Client: The target is a sigma-70 family RNA polymerase sigma factor from Flavobacteriaceae, possibly a single domain of it: MEENHIKALKTGDPLAVSKLYNSQREAFLNFGKKYGLSYDDLSDIYQEAFIALRKHALNDKLSSVNSSLKTYLFGIGKFMIFDLLKEKKRTTSYEPSKSGIHDAIEIISTENNENELSHEQGLLNTYFKKLGKKCQEVLTLFYSRGLSIDEIVEHSDYTDSSVVRSQKSRCLKTLKDMIKS

The starting design is a 64-residue minibinder: MKITEKEAYKFAKRFLEETQSEIEEYSEEDLDDMINAFINLLKEKYGIDLEKIYSIFMLVLVNS

Co-folded model of the target and the binder:
């Protein structure tokens, strides 16, 4: 299914590309309203996000899409929104109360604590090493090597993508439970 | 242009928190795709090592 959209992006078929572009535009603009950005900003962001989507298709970065191209496109768009909001905070009087960033996040972070991040990374590493070897393997392949679920299936003993995804979810939950306990 | 590991962590945390507030609309596969898009753009714009970005996201997911 997504293979057809990826192919259209790569070949540049004007009708297929235009249809994809138009199919998600209103949904994205409505989604972006909560961030306090102007229609013009959101429209520019959507356009740039779609250009990036096509660039990623041409560079074979979409081979790891697990669900839908729409979701990947919205991920690109959300990144660009947050990046724009970050730049606005640095260059002008910020408007934190109007952004879709909940809880009125301040521009100057008092939680800029290098010791805290380092400590949490140490805890993660400690508990990761306590996982069973299959959990360490799956999480490493997915989160450290960036393999898609399908690629993990091809390079492992797992029978199909559903099994790998279930194992990944269980492994993450186990790790989370260890760290919280 | 460079970004510190701490700044990348905060950026990833904000992204994931906003995305997870919408989890009722997104499957686990949807979340993975949005994270992959974010990782690709972090690398493209800020040049952060992919393995560091992925480990940052795992840390954020575990702490969420």
């Amino acid at each position: 299914m997504e293979e057809n959209h990826i192919k259209a992006l790569k070949t540049g078929d004007p009708l297929a590309v235009s249809k994809l572009y138009n199919s998600q535009r209103e949904a994205f603009l409505n989604f972006g309203k909560k961030y306090g950005l102007s229609y013009d900003d959101l429209s520019d962001i959507y356009q740039e996000a779609f250009i990036a989507l096509r660039k990623h298709a041409l560079n074979d970065k979409l081979s790891s899409v697990n669900s839908s191209l729409k979701t990947y496109l919205f991920g690109i768009g959300k990144f660009m929104i947050f990046d724009l909001l970050k730049e606005k905070k640095r260059t002008t009087s910020y408007e934190p109360s109007k952004s879709g960033i909940h809880d009125a996040i301040e521009i100057i972070s008092t939680e800029n604590n290098e010791n805290e991040l380092s400590h949490e990374q140490g805890l993660l590493n400690t508990y990761f090493k306590k996982l069973g070897k299959k959990c360490q393997e799956v999480l490493t392949l997915f989160y450290s090597r960036g393999l898609s679920i399908d690629e993990i299936v091809e390079h492992s003993d797992y029978t199909d993508s559903s099994v790998v995804r279930s194992q990944k979810s269980r492994c993450l939950k186990t790790l989370k439970d260890m760290i919280k306990s | 242009m460079k970004i510190t590991e701490k700044e990348a962590y905060k950026f990833a945390k904000r992204f994931l928190e906003e995305t997870q507030s919408e989890i009722e609309e997104y499957s686990e596969e949807d979340l993975d795709d949005m994270i992959n898009a974010f990782i690709n753009l972090l690398k493209e714009k800020y040049g952060i090592d992919l393995e560091k970005i992925y480990s940052i996201f795992m840390l954020v997911l575990v702490n969420s």

How does it sit?

Consultant: Every structure and outcome here is computed, not measured. The binder has three helices. The first lies against the target's Phe79 and Phe82, the second runs from its Arg165 past Thr71 to Asp83, and the third meets its Tyr143 and Leu175.

Client: Take E29Y, D33M and Y46F together. Binder Glu29 pairs with target Arg165, Asp33 hydrogen-bonds to the target's backbone from Asn66 to Ser68, and Tyr46 to its Asp83 and Lys86. True or false: the design no longer binds as well as the start.

Consultant: True, it is predicted to bind less well. Tyr29 finds hydrogen bonds to the target's Ser64 and Asp150, Met33 rests on its Val65 and Tyr72, and Phe46 on its Phe79. Losing the original polar links probably outweighs these gains, though no single edit can be blamed.

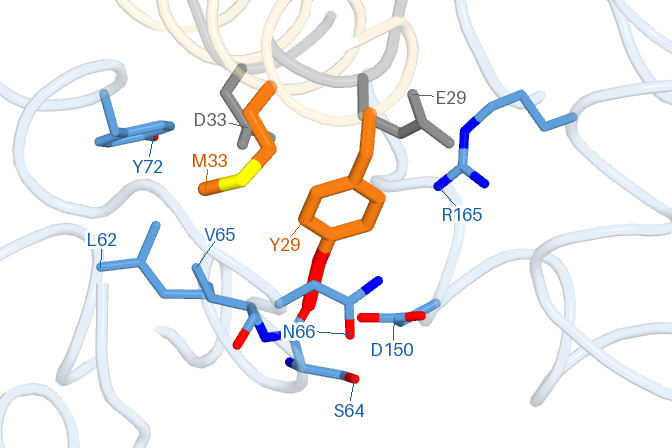
D33M and E29Y, with old side chains in gray, new ones in orange, and target residues including Val65, Asn66 and Arg165 in blue. Dashes in these pictures mark polar contacts in a single prediction; the discussion ignores those that don't recur across predictions.

Client: Binder Glu44 hydrogen-bonds to target His56 and pairs with Lys61. Is the E44R design a poorer binder than the incumbent, the best design so far?

Consultant: Yes, a poorer one by prediction. The model cannot settle on a placement, so the new contacts are unknown. A positive charge beside the target's Lys61 is a plausible cause.

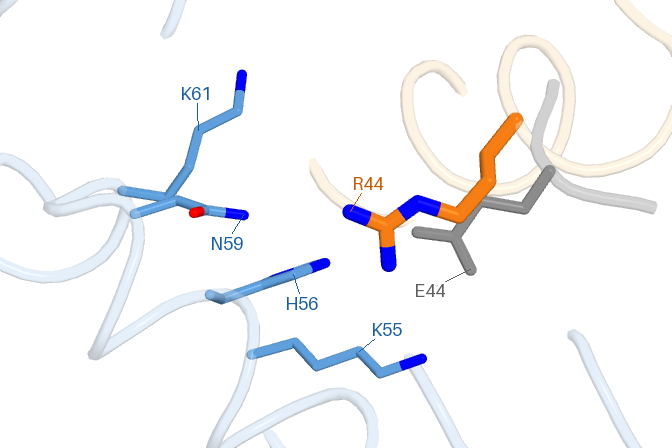
E44R near the target's Lys55, His56 and Lys61.

Client: Consider I35T, L50P and L61E. Binder Ile35 and Leu50 have no lasting target contact, and Leu61 leans on target Tyr143. Which way does affinity move?

Consultant: Upward, in the prediction, so all three edits carry forward. Thr35 meets the target's Phe142, Pro50 grazes its Ser144, and Glu61 hydrogen-bonds to its Tyr143 while lying against that ring and Leu172. Glutamate can offer both a carbon stem and a polar tip, but the credit belongs to the set.

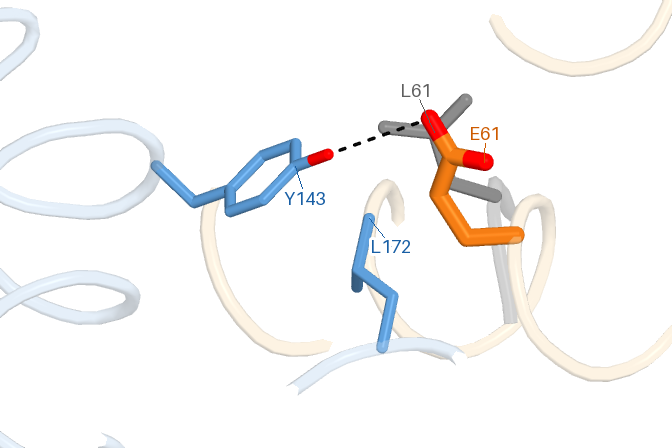
L61E beside the target's Tyr143 and Leu172.

Client: In this incumbent, the binder's loop residue Tyr26 rests on target Thr71. After Y26F, does it bind more or less avidly?

Consultant: Less avidly, the model suggests. Phe26 only brushes the target's Phe74. The hydroxyl may help hold the ring against Thr71.

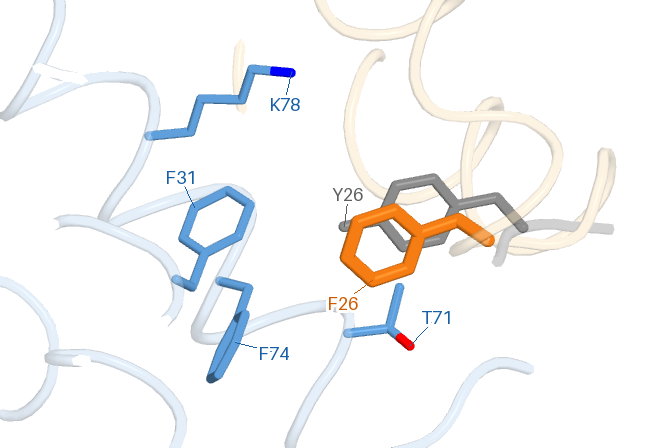
Y26F with the target's Thr71, Phe74 and Lys78.

Client: Now D32K, P50R and I53H. Binder Asp32 touches target Phe142 and Ile149 and pairs with Arg165 and Lys168. Pro50 and Ile53 skim the target's Ser144 and Tyr143, respectively. True or false: binding falls below the incumbent's.

Consultant: False; predicted binding is about the same, and the incumbent stays. Lys32 gives up the salt bridges but hydrogen-bonds to the backbone of target Phe142. Arg50 lies along the target's Tyr143, Ser144 and Gly146, while His53 holds no contact. Binder Glu28 replaces Glu29 as a partner for Arg165. Gains and losses may cancel.

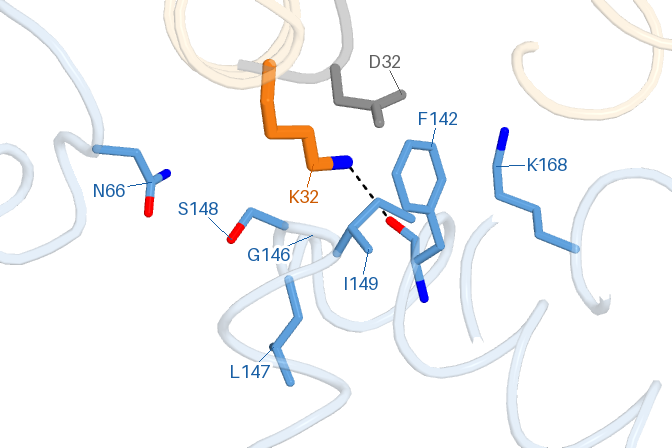
D32K among the target's Phe142, Ile149 and Lys168.

Client: Binder Asn63 hydrogen-bonds to target Glu120. Is the N63Q design a poorer binder?

Consultant: Yes, it is expected to be poorer. Gln63 makes the same bond, so the contacts do not explain the loss.

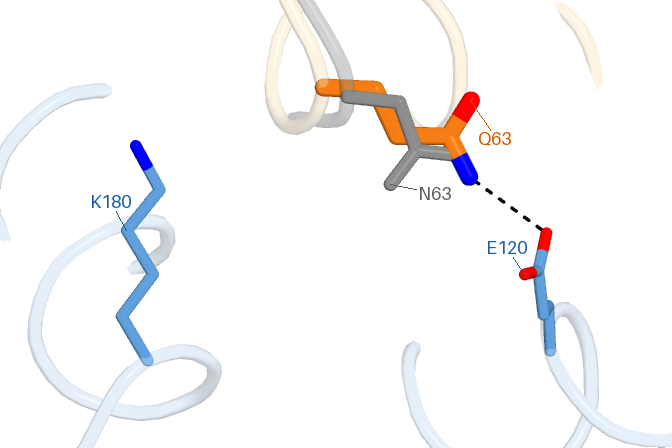
N63Q near the target's Glu120 and Lys180.

Client: Back to binder Asp32, paired with target Arg165 and Lys168. Where does affinity go with D32M?

Consultant: Downward, as modelled. Met32 still touches the target's Phe142 and Ile149 but cannot form salt bridges. Their loss probably matters here, with too little to offset it.

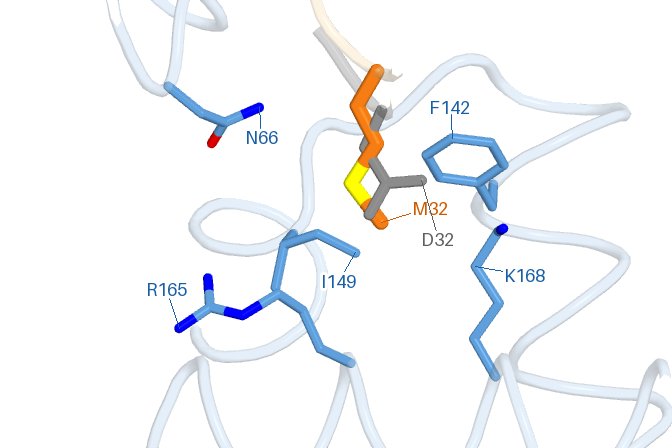
D32M with the target's Phe142, Ile149, Arg165 and Lys168.

Client: Binder Lys6 lies against target Asn113. Is binding more or less avid after K6R?

Consultant: Apparently neither; predicted binding is about level, and Lys6 stays. Arg6 reaches the target's Glu114 as well as Asn113, so either long, positive side chain seems to serve.

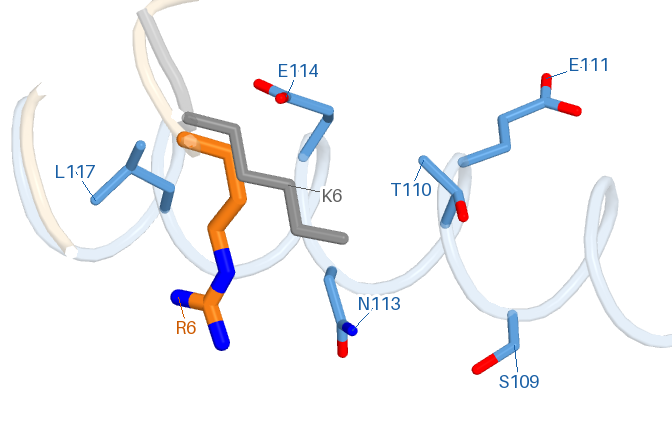
K6R near the target's Asn113 and Glu114.

Client: D32F puts a ring in place of binder Asp32, which sits by target Phe142 and its basic neighbors. True or false: the design no longer matches the incumbent.

Consultant: True, computed binding is weaker. Phe32 contacts the target's Phe142, Leu147 and Ser148. As with methionine, nonpolar contact seems not to repay the lost salt bridges.

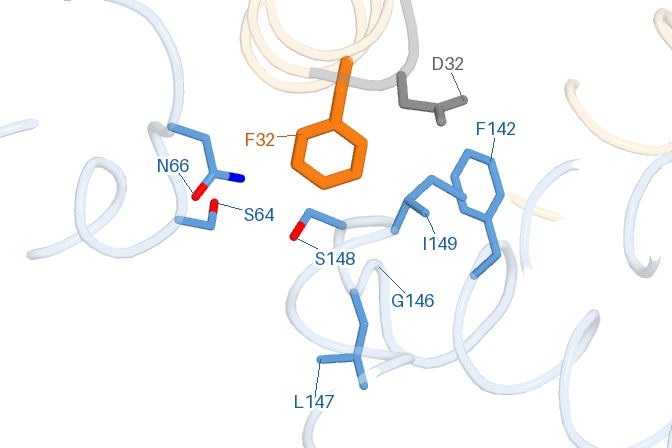
D32F beside the target's Phe142, Leu147 and Ser148.

Client: Binder Glu22 forms salt bridges with target Lys34 and Lys78. Does E22Y make a poorer binder?

Consultant: Yes, the prediction is poorer. Tyr22 hardly reaches Lys34, and a neutral ring is probably a weak substitute for an acid between lysines.

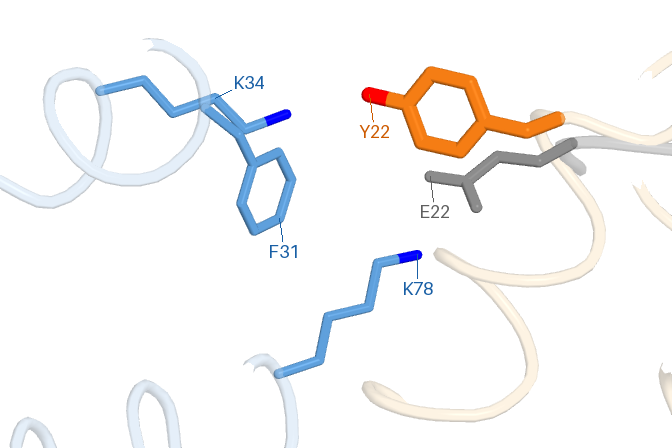
E22Y with the target's Phe31, Lys34 and Lys78.

Client: Binder Tyr54, in the third helix, sits against target Phe128, Tyr143 and Ser144. Which direction does affinity take with Y54F?

Consultant: Upward, by prediction, and this design becomes the incumbent. Phe54 keeps those contacts and adds the target's Leu139 and Thr140. Without a hydroxyl to bury, the ring probably settles better into this largely nonpolar pocket.

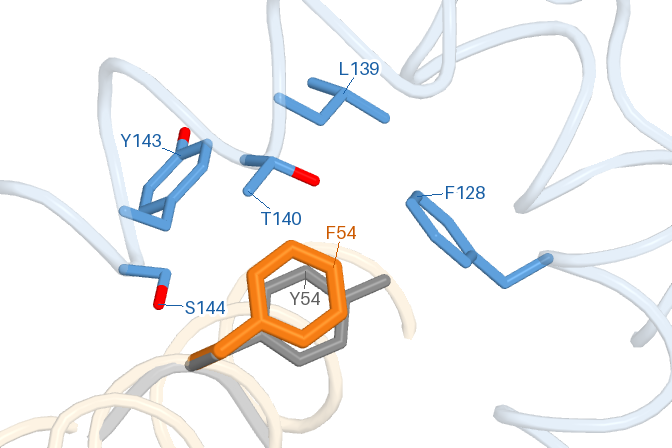
Y54F among the target's Phe128, Leu139, Thr140, Tyr143 and Ser144.

Client: Binder Lys10 touches target Glu106. After K10Y, is binding more or less avid?

Consultant: Less avid, the computation suggests. Tyr10 shifts to the target's Ile108, and binder Leu59 loses contact with target Leu117. Removing a positive charge near an acid may contribute.

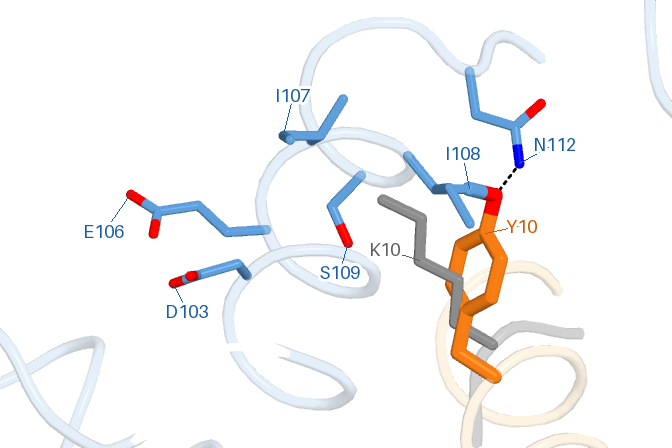
K10Y near the target's Glu106 and Ile108.

Client: Take E29D, L41E and E44D. Binder Glu29 pairs with target Arg165, Leu41 nestles against the target's His56, Ile76 and Phe79, and Glu44 hydrogen-bonds to that histidine. True or false: the design binds less well than the incumbent.

Consultant: True, according to the model. Asp29 keeps its salt bridge, the shorter Asp44 scarcely reaches His56, and Glu41 bonds to it instead. That puts a charge against Ile76 and Phe79, a likely cost, though the edits are not separated.

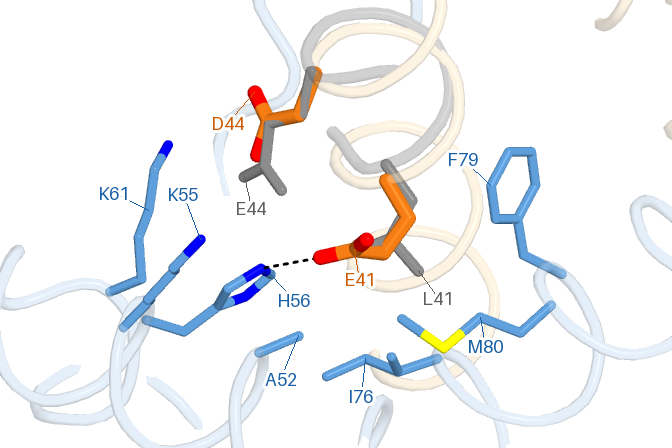
L41E and E44D with the target's His56, Ile76 and Phe79.

Client: Binder Phe11 lies against target Phe79, Phe82 and Asp83. Is the F11L design a poorer binder?

Consultant: No, it is predicted to be better, and it takes over as incumbent. Leu11 touches the target's Phe82 and Lys86, while binder Glu7 also meets Lys86 and the backbone of binder Lys2 bonds to target Arg90. The smaller side chain may let that end of the binder settle closer.

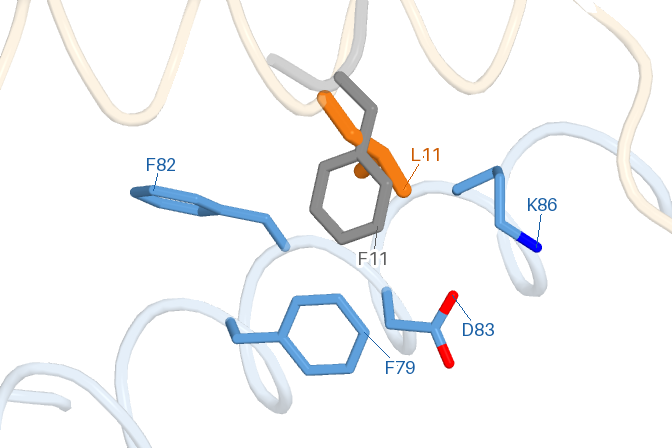
F11L beside the target's Phe79, Phe82, Asp83 and Lys86.

Client: What about L11F, I53L and E61L? Binder Leu11 touches target Phe82 and Lys86, Ile53 skims target Tyr143, and Glu61 hydrogen-bonds to that tyrosine. Where does affinity move?

Consultant: Nowhere much, as predicted, so the incumbent stays. Phe11 regains the target's Phe79 and Asp83, Leu53 makes only glancing contact, and Leu61 loses the hydrogen bond but still touches the target's Tyr143 and Leu172. Neither Leu11 nor Glu61 looks indispensable, although one edit may mask another.

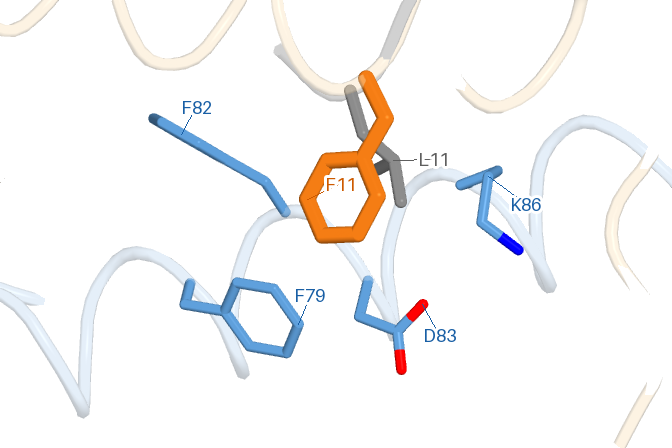
L11F with the target's Phe79, Phe82, Asp83 and Lys86.

Client: Consider A37V, L42I and Y46N. Binder Ala37 touches target Tyr72, Leu42 touches target Phe79, and Tyr46 hydrogen-bonds to the target's Asp83 and Lys86. More or less avid?

Consultant: Far less avid, the prediction says. Val37 adds the target's Ile76 and Ile42 keeps Phe79, but Asn46 has no lasting contact. Losing tyrosine's reach may hurt, and the two beta-branched replacements may strain the helix; their shares are unknown.

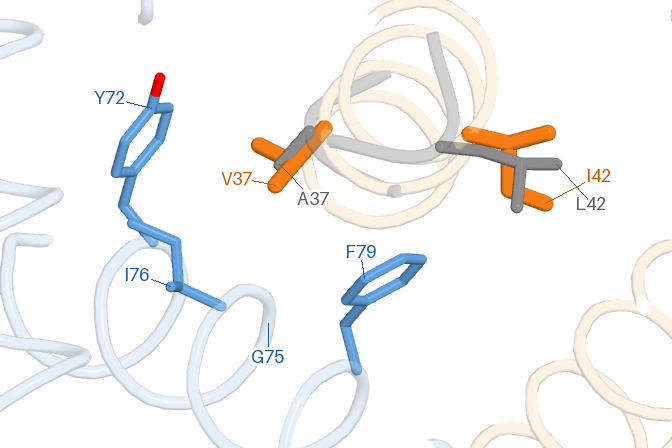
A37V and L42I against the target's Tyr72, Gly75, Ile76 and Phe79.

Client: Which design comes out best overall?

Consultant: The one carrying F11L, I35T, L50P, Y54F and L61E. It is predicted to bind far better than the start, with a confidently modelled interface. Its sequence is: MKITEKEAYKLAKRFLEETQSEIEEYSEEDLDDMTNAFINLLKEKYGIDPEKIFSIFMLVEVNS

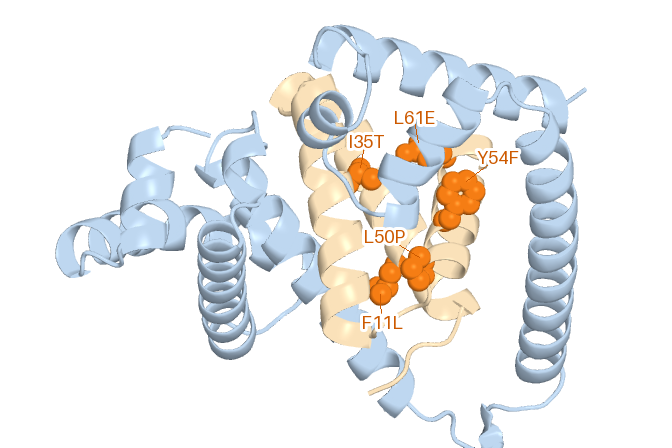
The whole final complex, with the target pale blue, the binder pale orange, and side chains that differ from the start as orange spheres.

Client: What does this target want from a binder?

Consultant: The predictions favor nonpolar side chains on its hydrophobic patches: phenylalanine at binder position 54, in the pocket around target Phe128 and Leu139, and leucine at 11, against target Phe82. Binder Phe38, Leu41 and Leu42 cover target Phe79.

They also favor acids facing the target's basic residues: binder Glu22 by Lys34 and Lys78, and Asp32 by Arg165 and Lys168. Binder Tyr26 and Asn63 fare better than their close relatives. Keeping binder Asp33, Glu44 and Tyr46 for their hydrogen bonds looks prudent, though 33 and 46 change only alongside other edits. Position 6 accepts lysine or arginine.

The predictions argue against nonpolar residues at 32, tyrosine at 10 or 22, arginine at 44 and, less certainly, a charge at 41. Extra contact seems to help little when it costs a well-placed polar link.